The target is the N-acetylmuramoyl-L-alanine amidase AmiB from Enterobacterales, possibly a single domain of it: MINRVKSWLMAATVLFCAQTGAATLSDIQVSNGDNQARITFSFMGDPEYAFSQDDKRSVALDIKQTGVIKGLPLQFSGNNLVHSIRSGTPKDNQSLRLVVDLTQNGKTRAVKQQNGANYMVIFTINADARRRLHHHR

The starting binder is a 116-residue nanobody: EVQLVESGGGLVQAGGSLRLSCAASGSTFSDSTLGWYRQAPGKQRVVVASIFDDGGTLYSNSVKGRFTISRDNAKNTVYLQMNSLKPEDTAVYYCWLQEDINNEYWGQGTQVTVSS

Predicted complex (target, then binder):
Amino acid sequence: MINRVKSWLMAATVLFCAQTGAATLSDIQVSNGDNQARITFSFMGDPEYAFSQDDKRSVALDIKQTGVIKGLPLQFSGNNLVHSIRSGTPKDNQSLRLVVDLTQNGKTRAVKQQNGANYMVIFTINADARRRLHHHR
Amino acid sequence: EVQLVESGGGLVQAGGSLRLSCAASGSTFSDSTLGWYRQAPGKQRVVVASIFDDGGTLYSNSVKGRFTISRDNAKNTVYLQMNSLKPEDTAVYYCWLQEDINNEYWGQGTQVTVSS
């Protein structure tokens, strides 16, 4: 299931937190298919992040943010390319790590979208083998 | 090596239009995500528009409704149609191609100048 931002109350103290410049992951939305998936990570503020894919069955997003990411893990049926999104071992005590696990080998692309003070990081993940079997030359 | 060559930049009056083109070589273009970024003087390079391998598009709010990104996989070319141009659109525009999160490529940039 898609998780929405929980328990953000619109109060003056919330506005002070946004003015500190620290980015905060606020939402994760998943569009999940059997050979392609799209994951949108929404942030309040401009995130400091890195991503990596050391093997073809997972991809990691590291965010410079303290605290915890609520609502993880996200789990999906085995018919979907994304199996789960979970917390991983942080690189240091000022960062958080999310790990996207795949049901098969996949290639990940990522774009950053800015809309004013809000940002999104969008993963597009394609299964390796299924797209290429339809074209022979 | 992947190479990206932009064209179509120039000087235009506010309210005018330009079409940017970016020809790619040395890549698996049809499997790649393409985009346009821009950098105004003294500012960071920021995304303007992206187009995914399935043809889906994303736009920054500042250009939505005015700019259109498109791709022609047969010609290995990505386009940016820029309409209703404003002085704040003045920037160097960069073509961007991403084969995956570990392999991305940039063009040298093309200047767009919008006079009032």
């Amino acid at each position: 299931m898609i998780n929405r931002v929980k328990s953000w109350l619109m109060a003056a103290t919330v506005l002070f937190c946004a003015q500190t410049g620290a980015a905060t992951l606020s939402d994760i939305q998943v569009s999940n298919g059997d050979n392609q998936a799209r994951i949108t990570f929404s942030f309040m503020g401009d995130p400091e992040y890195a991503f990596s894919q050391d093997d073809k069955r997972s991809v990691a997003l590291d965010i410079k943010q303290t605290g915890v990411i609520k609502g993880l893990p996200l789990q999906f049926s085995g018919n979907n390319l994304v199996h789960s999104i979970r917390s991983g071992t942080p690189k240091d005590n000022q960062s958080l790590r999310l790990v996207v696990d795949l049901t098969q080998n996949g290639k990940t692309r990522a774009v950053k979208q800015q809309n004013g003070a809000n940002y999104m990081v969008i993963f597009t993940i394609n299964a390796d083998a299924r797209r290429r079997l339809h074209h022979h030359r | 090596e992947v190479q990206l060559v932009e064209s179509g930049g120039g000087l235009v009056q506010a309210g005018g239009s330009l079409r940017l083109s970016c020809a790619a070589s040395g890549s698996t273009f049809s499997d790649s995500t393409l985009g346009w970024y821009r950098q105004a003087p003294g500012k960071q390079r920021v995304v303007v528009a992206s187009i995914f391998d399935d043809g889906g598009t994303l736009y920054s709010n500042s250009v939505k409704g005015r700019f259109t990104i498109s791709r022609d996989n047969a010609k290995n070319t990505v386009y940016l149609q820029m309409n209703s141009l404003k002085p704040e659109d003045t920037a160097v525009y960069y073509c961007w191609l991403q084969e995956d999160i570990n392999n991305e490529y940039w063009g040298q940039g093309t200047q767009v100048t919008v006079s009032s």

The site lies mostly on β-strands of the target, centered on the stretch from Lys107 to Asn115, with Arg38 and Ile122 toward the binder's CDR2 and Phe51 to Gln53 toward its CDR3. Numbering runs sequentially along each chain, not by an antibody scheme. All structures and binding outcomes here are computed, and none has been checked by experiment. Mutations are always in the binder, and each variant is compared with the template, the best design up to that point.

## Q98N

For the Q98N variant, the interface is predicted to bind worse. In CDR3, Gln98 packs against target Arg109 and hydrogen-bonds to the backbone of Ala110. Asparagine keeps the amide but is one carbon shorter, so it may fall short of that backbone. No reliable pose emerges.

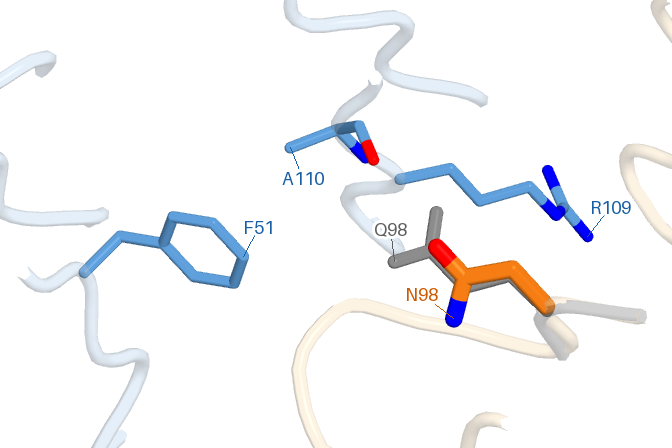
Q98N overlaid on the template's pose, with the old side chain in gray, the new one in orange, and target Phe51, Arg109 and Ala110 in blue. Dashes in these pictures mark polar contacts in a single prediction; the text follows the consensus of the predictions, so the two can differ.

## S32I+T33P

With S32I+T33P, predicted binding deteriorates sharply. Ser32 and Thr33 of CDR1 only graze target Arg109, with Thr33 also brushing Val111, and the variant cannot be placed confidently. Proline may distort the backbone, or isoleucine may crowd the loop, but their effects cannot be separated.

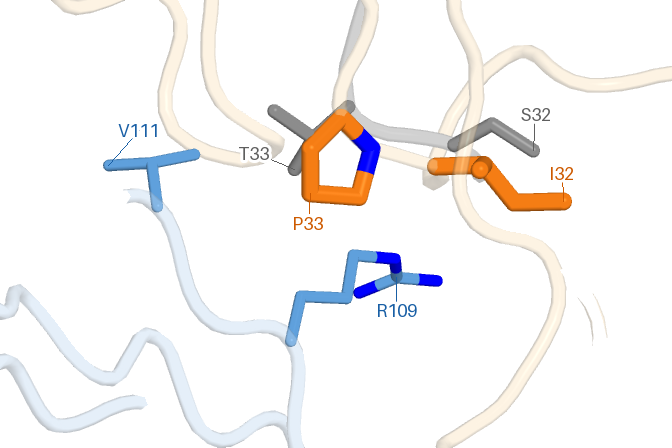
S32I+T33P overlaid on the template's pose, near target Arg109 and Val111.

## S50M+Y59T

S50M+Y59T is predicted to make a much looser binder. In CDR2, Ser50 lightly touches target Val111, and Tyr59 makes a backbone hydrogen bond to Gln113. The variant's position is uncertain. Methionine may need more room than serine leaves, or threonine may support that backbone less well.

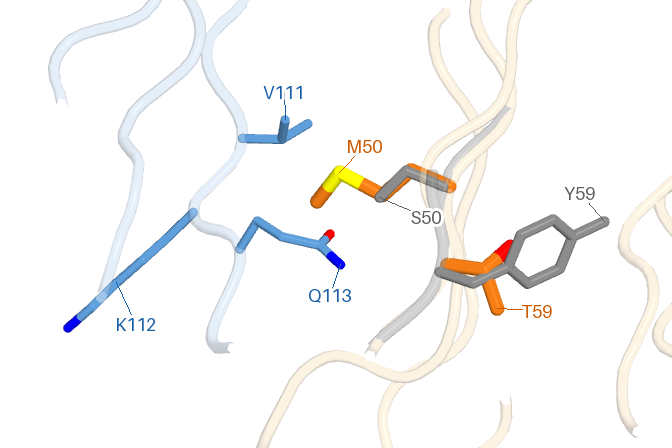
S50M+Y59T overlaid on the template's pose, near target Val111, Lys112 and Gln113.

## Q98K

Carrying Q98K, the binder is expected to attach far less firmly, and it finds no dependable pose. Lysine removes the amide that bonds to target Ala110 and brings a positive charge toward Arg109. Together with Q98N, this suggests that both the reach and the chemistry of glutamine matter.

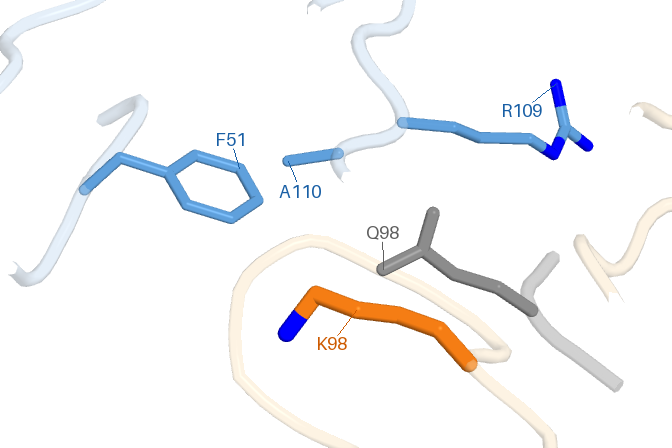
Q98K with target Phe51, Arg109 and Ala110.

## F52W+D53Y

The F52W+D53Y variant is computed to bind much less strongly. In CDR2, Phe52 rests on target Arg38 and Val111, while Asp53 forms a salt bridge with Arg109. Both replacements are larger and no convincing complex results, so crowding is plausible, though neither mutation can be singled out.

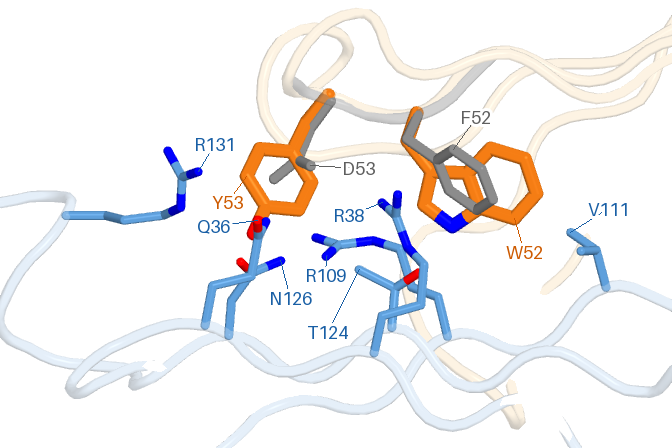
F52W+D53Y overlaid on the template's pose, near target residues including Arg38, Arg109 and Val111.

## D31W

With D31W present, the binder's hold is predicted to loosen. Asp31 of CDR1 makes a backbone hydrogen bond to target Arg109, and the variant has no well-defined pose. Tryptophan could in principle keep that bond, so its bulk, or the loss of negative charge near a basic surface, may be responsible.

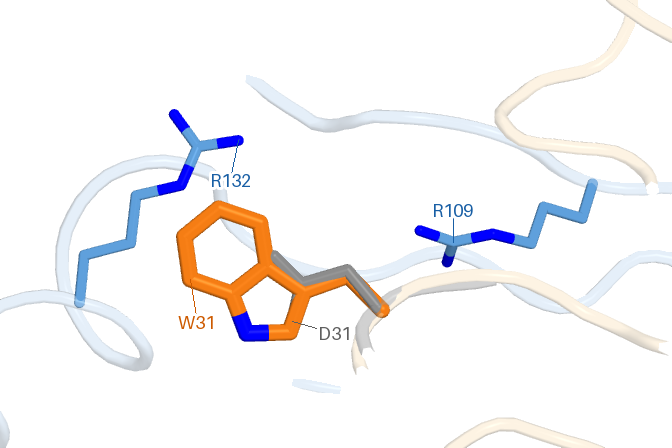
D31W overlaid on the template's pose, near target Arg109 and Arg132.

## F52Y

For the F52Y variant, the modelled interface binds far worse and the pose becomes uncertain. The only addition is a hydroxyl on the ring that lies against target Arg38 and Val111. This spot may lack room for it, or a partner to hydrogen-bond with it.

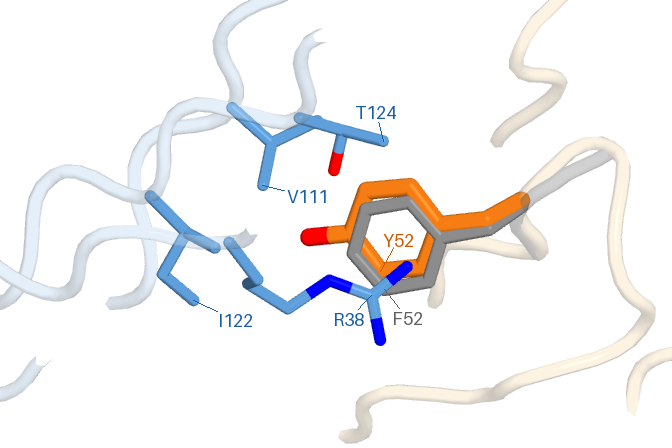
F52Y overlaid on the template's pose, near target Arg38, Val111, Ile122 and Thr124.

## L58H

With L58H, computed binding falls off steeply. Leu58 of CDR2 makes a hydrophobic contact with target Ile122, whereas the histidine variant cannot be positioned reliably. A polar, flat ring is probably a poor partner for that aliphatic surface.

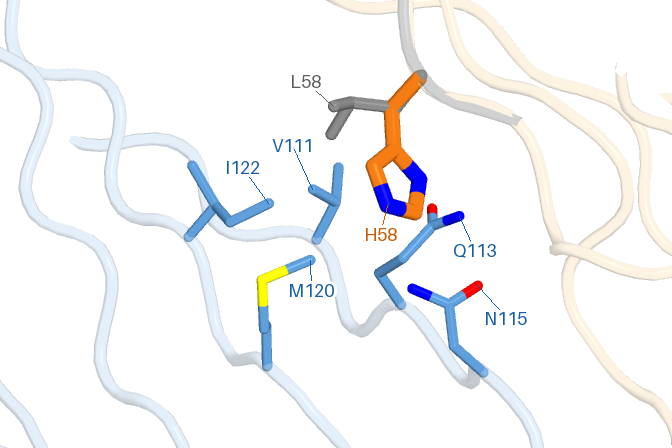
L58H overlaid on the template's pose, near target Val111, Gln113, Asn115, Met120 and Ile122.

## D31E+I101T

D31E+I101T is expected to leave the binder far looser, with no trustworthy pose. Ile101 of CDR3 nestles between target Phe51 to Gln53 and Thr108 to Ala110, pairing its backbone with that of Thr108. Threonine would put a hydroxyl into this packing. That may be costly, but lengthening Asp31 beside target Arg109 could also contribute.

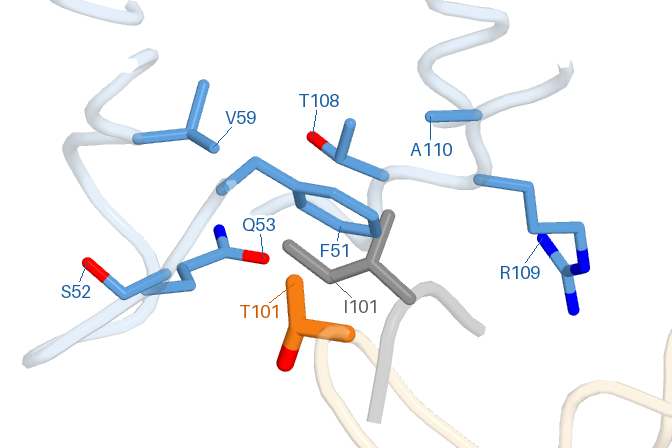
I101T with target residues including Phe51, Thr108, Arg109 and Ala110.

## F52L+I101V

Carrying F52L+I101V, the binder is predicted to attach more firmly, and this variant becomes the template. Leu52 keeps the contact with target Arg38 but loses Val111. Val101 retains Phe51, Thr108, Arg109 and the backbone pairing, while giving up Ser52, Gln53 and Ala110. Lost contacts do not explain a gain. Smaller nonpolar side chains may seat more easily, but neither mutation can take the credit alone.

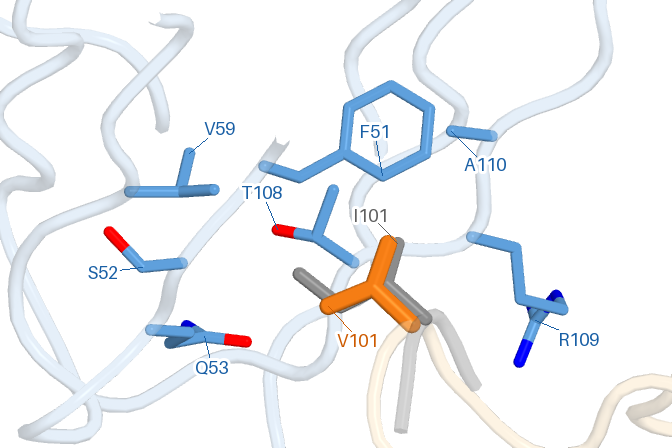
I101V with target residues including Phe51, Ser52, Gln53 and Thr108.

## S32Y

The S32Y variant is predicted to bind less strongly. Tyr32 only skims target Arg109, just as serine does, so the ring adds bulk without useful packing. The contacts do not account for the decline.

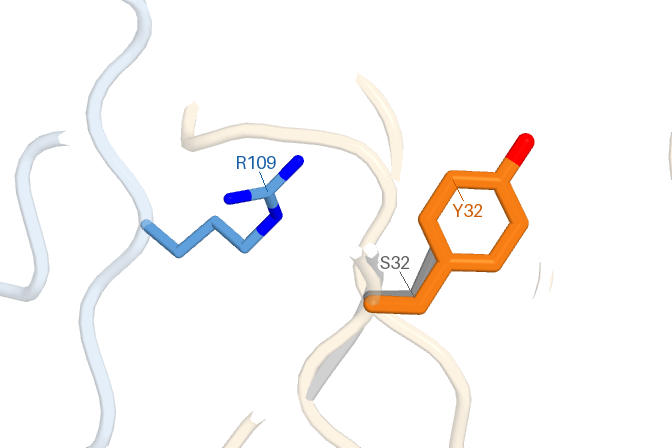
S32Y beside target Arg109, with the template overlaid on the variant's pose.

## D54V

Given D54V, the binder's hold is expected to loosen greatly. Asp54 of CDR2 forms a salt bridge with target Arg38 in the starting design. Valine cannot do so, and the variant has no credible placement, suggesting that this charge pair helps anchor the loop.

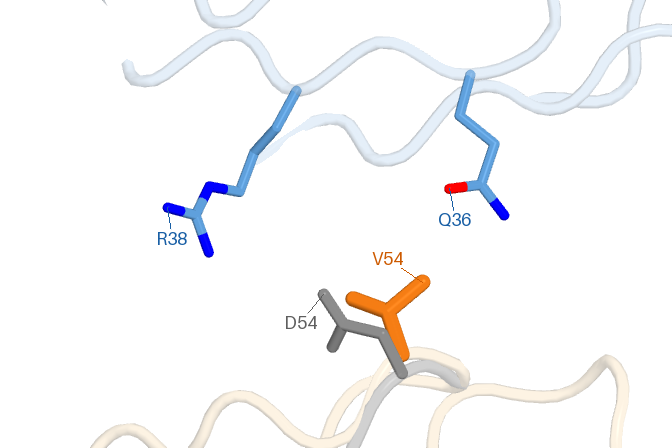
D54V with target Gln36 and Arg38.

## D53V

For the D53V variant, the interface is predicted to bind better, making it the new template. In the outgoing template, Asp53 forms salt bridges with target Arg38 and Arg109 and hydrogen bonds with Gln36 and Asn126. Val53 trades these for packing on Arg109, whose long side chain offers nonpolar surface.

Elsewhere, binder Asp31 gains salt bridges to target Lys107 and Arg109, and framework Val47 gains contact with Lys112. Removing one aspartate may free Arg109 to pair with another, a reminder that a mutation can rearrange contacts well beyond its own position.

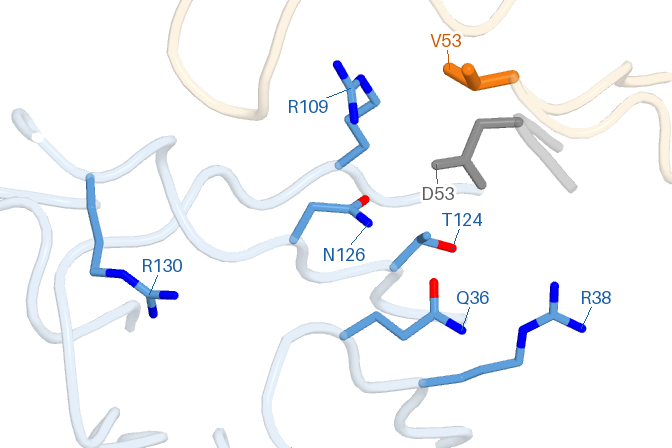
D53V with target residues including Gln36, Arg38, Arg109 and Asn126.

## N102L

With N102L, predicted binding improves, and the mutation joins the template. Asn102 of CDR3 hydrogen-bonds to the backbone of target Gln53. Leucine instead lies across Phe51, Ser52 and Gln53, and binder Val101 regains contact with Ala110. Covering the aromatic patch appears to be worth more than the hydrogen bond.

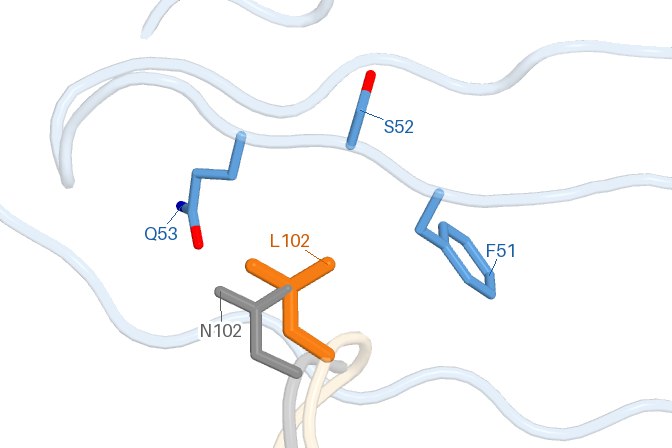
N102L with target Phe51, Ser52 and Gln53.

## L52I+L58I

L52I+L58I is predicted to make the binder neither tighter nor looser, so the template stays. Leu52, by now packed on target Val111, becomes an isoleucine that only brushes Val111 and Thr124. Ile58 keeps leucine's contacts with Val111 and Gln113 but loses Ile122. Preserving aliphatic character may matter more here than exact shape.

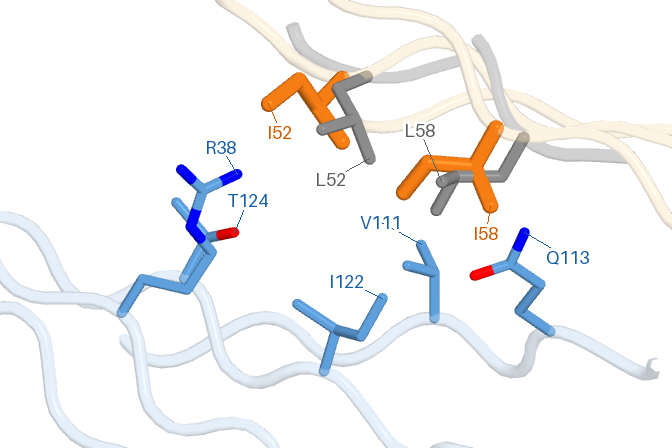
L52I+L58I with target Arg38, Val111, Gln113, Ile122 and Thr124.

## What the target wants

The best design carries F52L+D53V+I101V+N102L. It has a confidently modelled interface and is predicted to bind far better than the start.

Its sequence is: EVQLVESGGGLVQAGGSLRLSCAASGSTFSDSTLGWYRQAPGKQRVVVASILVDGGTLYSNSVKGRFTISRDNAKNTVYLQMNSLKPEDTAVYYCWLQEDVLNEYWGQGTQVTVSS

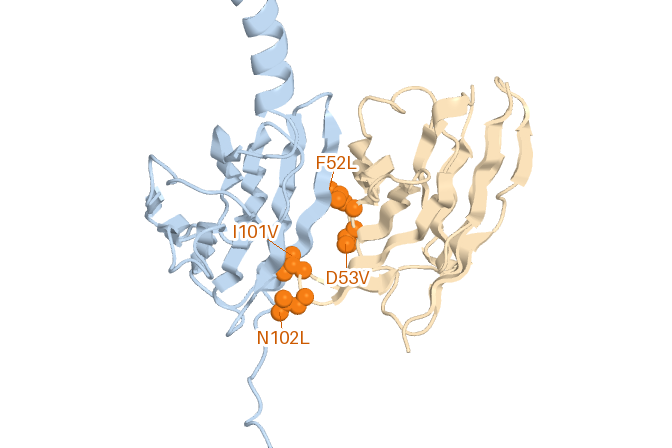
The final complex, with the target in pale blue, the binder in pale orange and the mutated side chains as orange spheres.

The predictions favor a binder that follows the target's Lys107 to Asn115 stretch with backbone hydrogen bonds, supplied by binder Asp31, Tyr59, Asn61, Glu99 and Val101. Around these they favor modest aliphatic side chains: binder positions 52 and 58 join Trp96 over target Val111, Val53 lies on Arg109, and Val101 and Leu102 cover the Phe51 patch.

Polar residues are favored at specific places: binder Gln98 reaching the backbone of target Ala110, and Asp31 facing Lys107 and Arg109. Asp54 also appears worth keeping, although its starting salt bridge to target Arg38 is not among the final contacts. The predictions disfavor large aromatics at binder positions 31 and 32, tyrosine at 52, histidine at 58, and asparagine or lysine at 98. Although this target surface is basic, each acidic residue needs judging separately, since the same change to valine is predicted to help at binder position 53 and to hurt greatly at 54.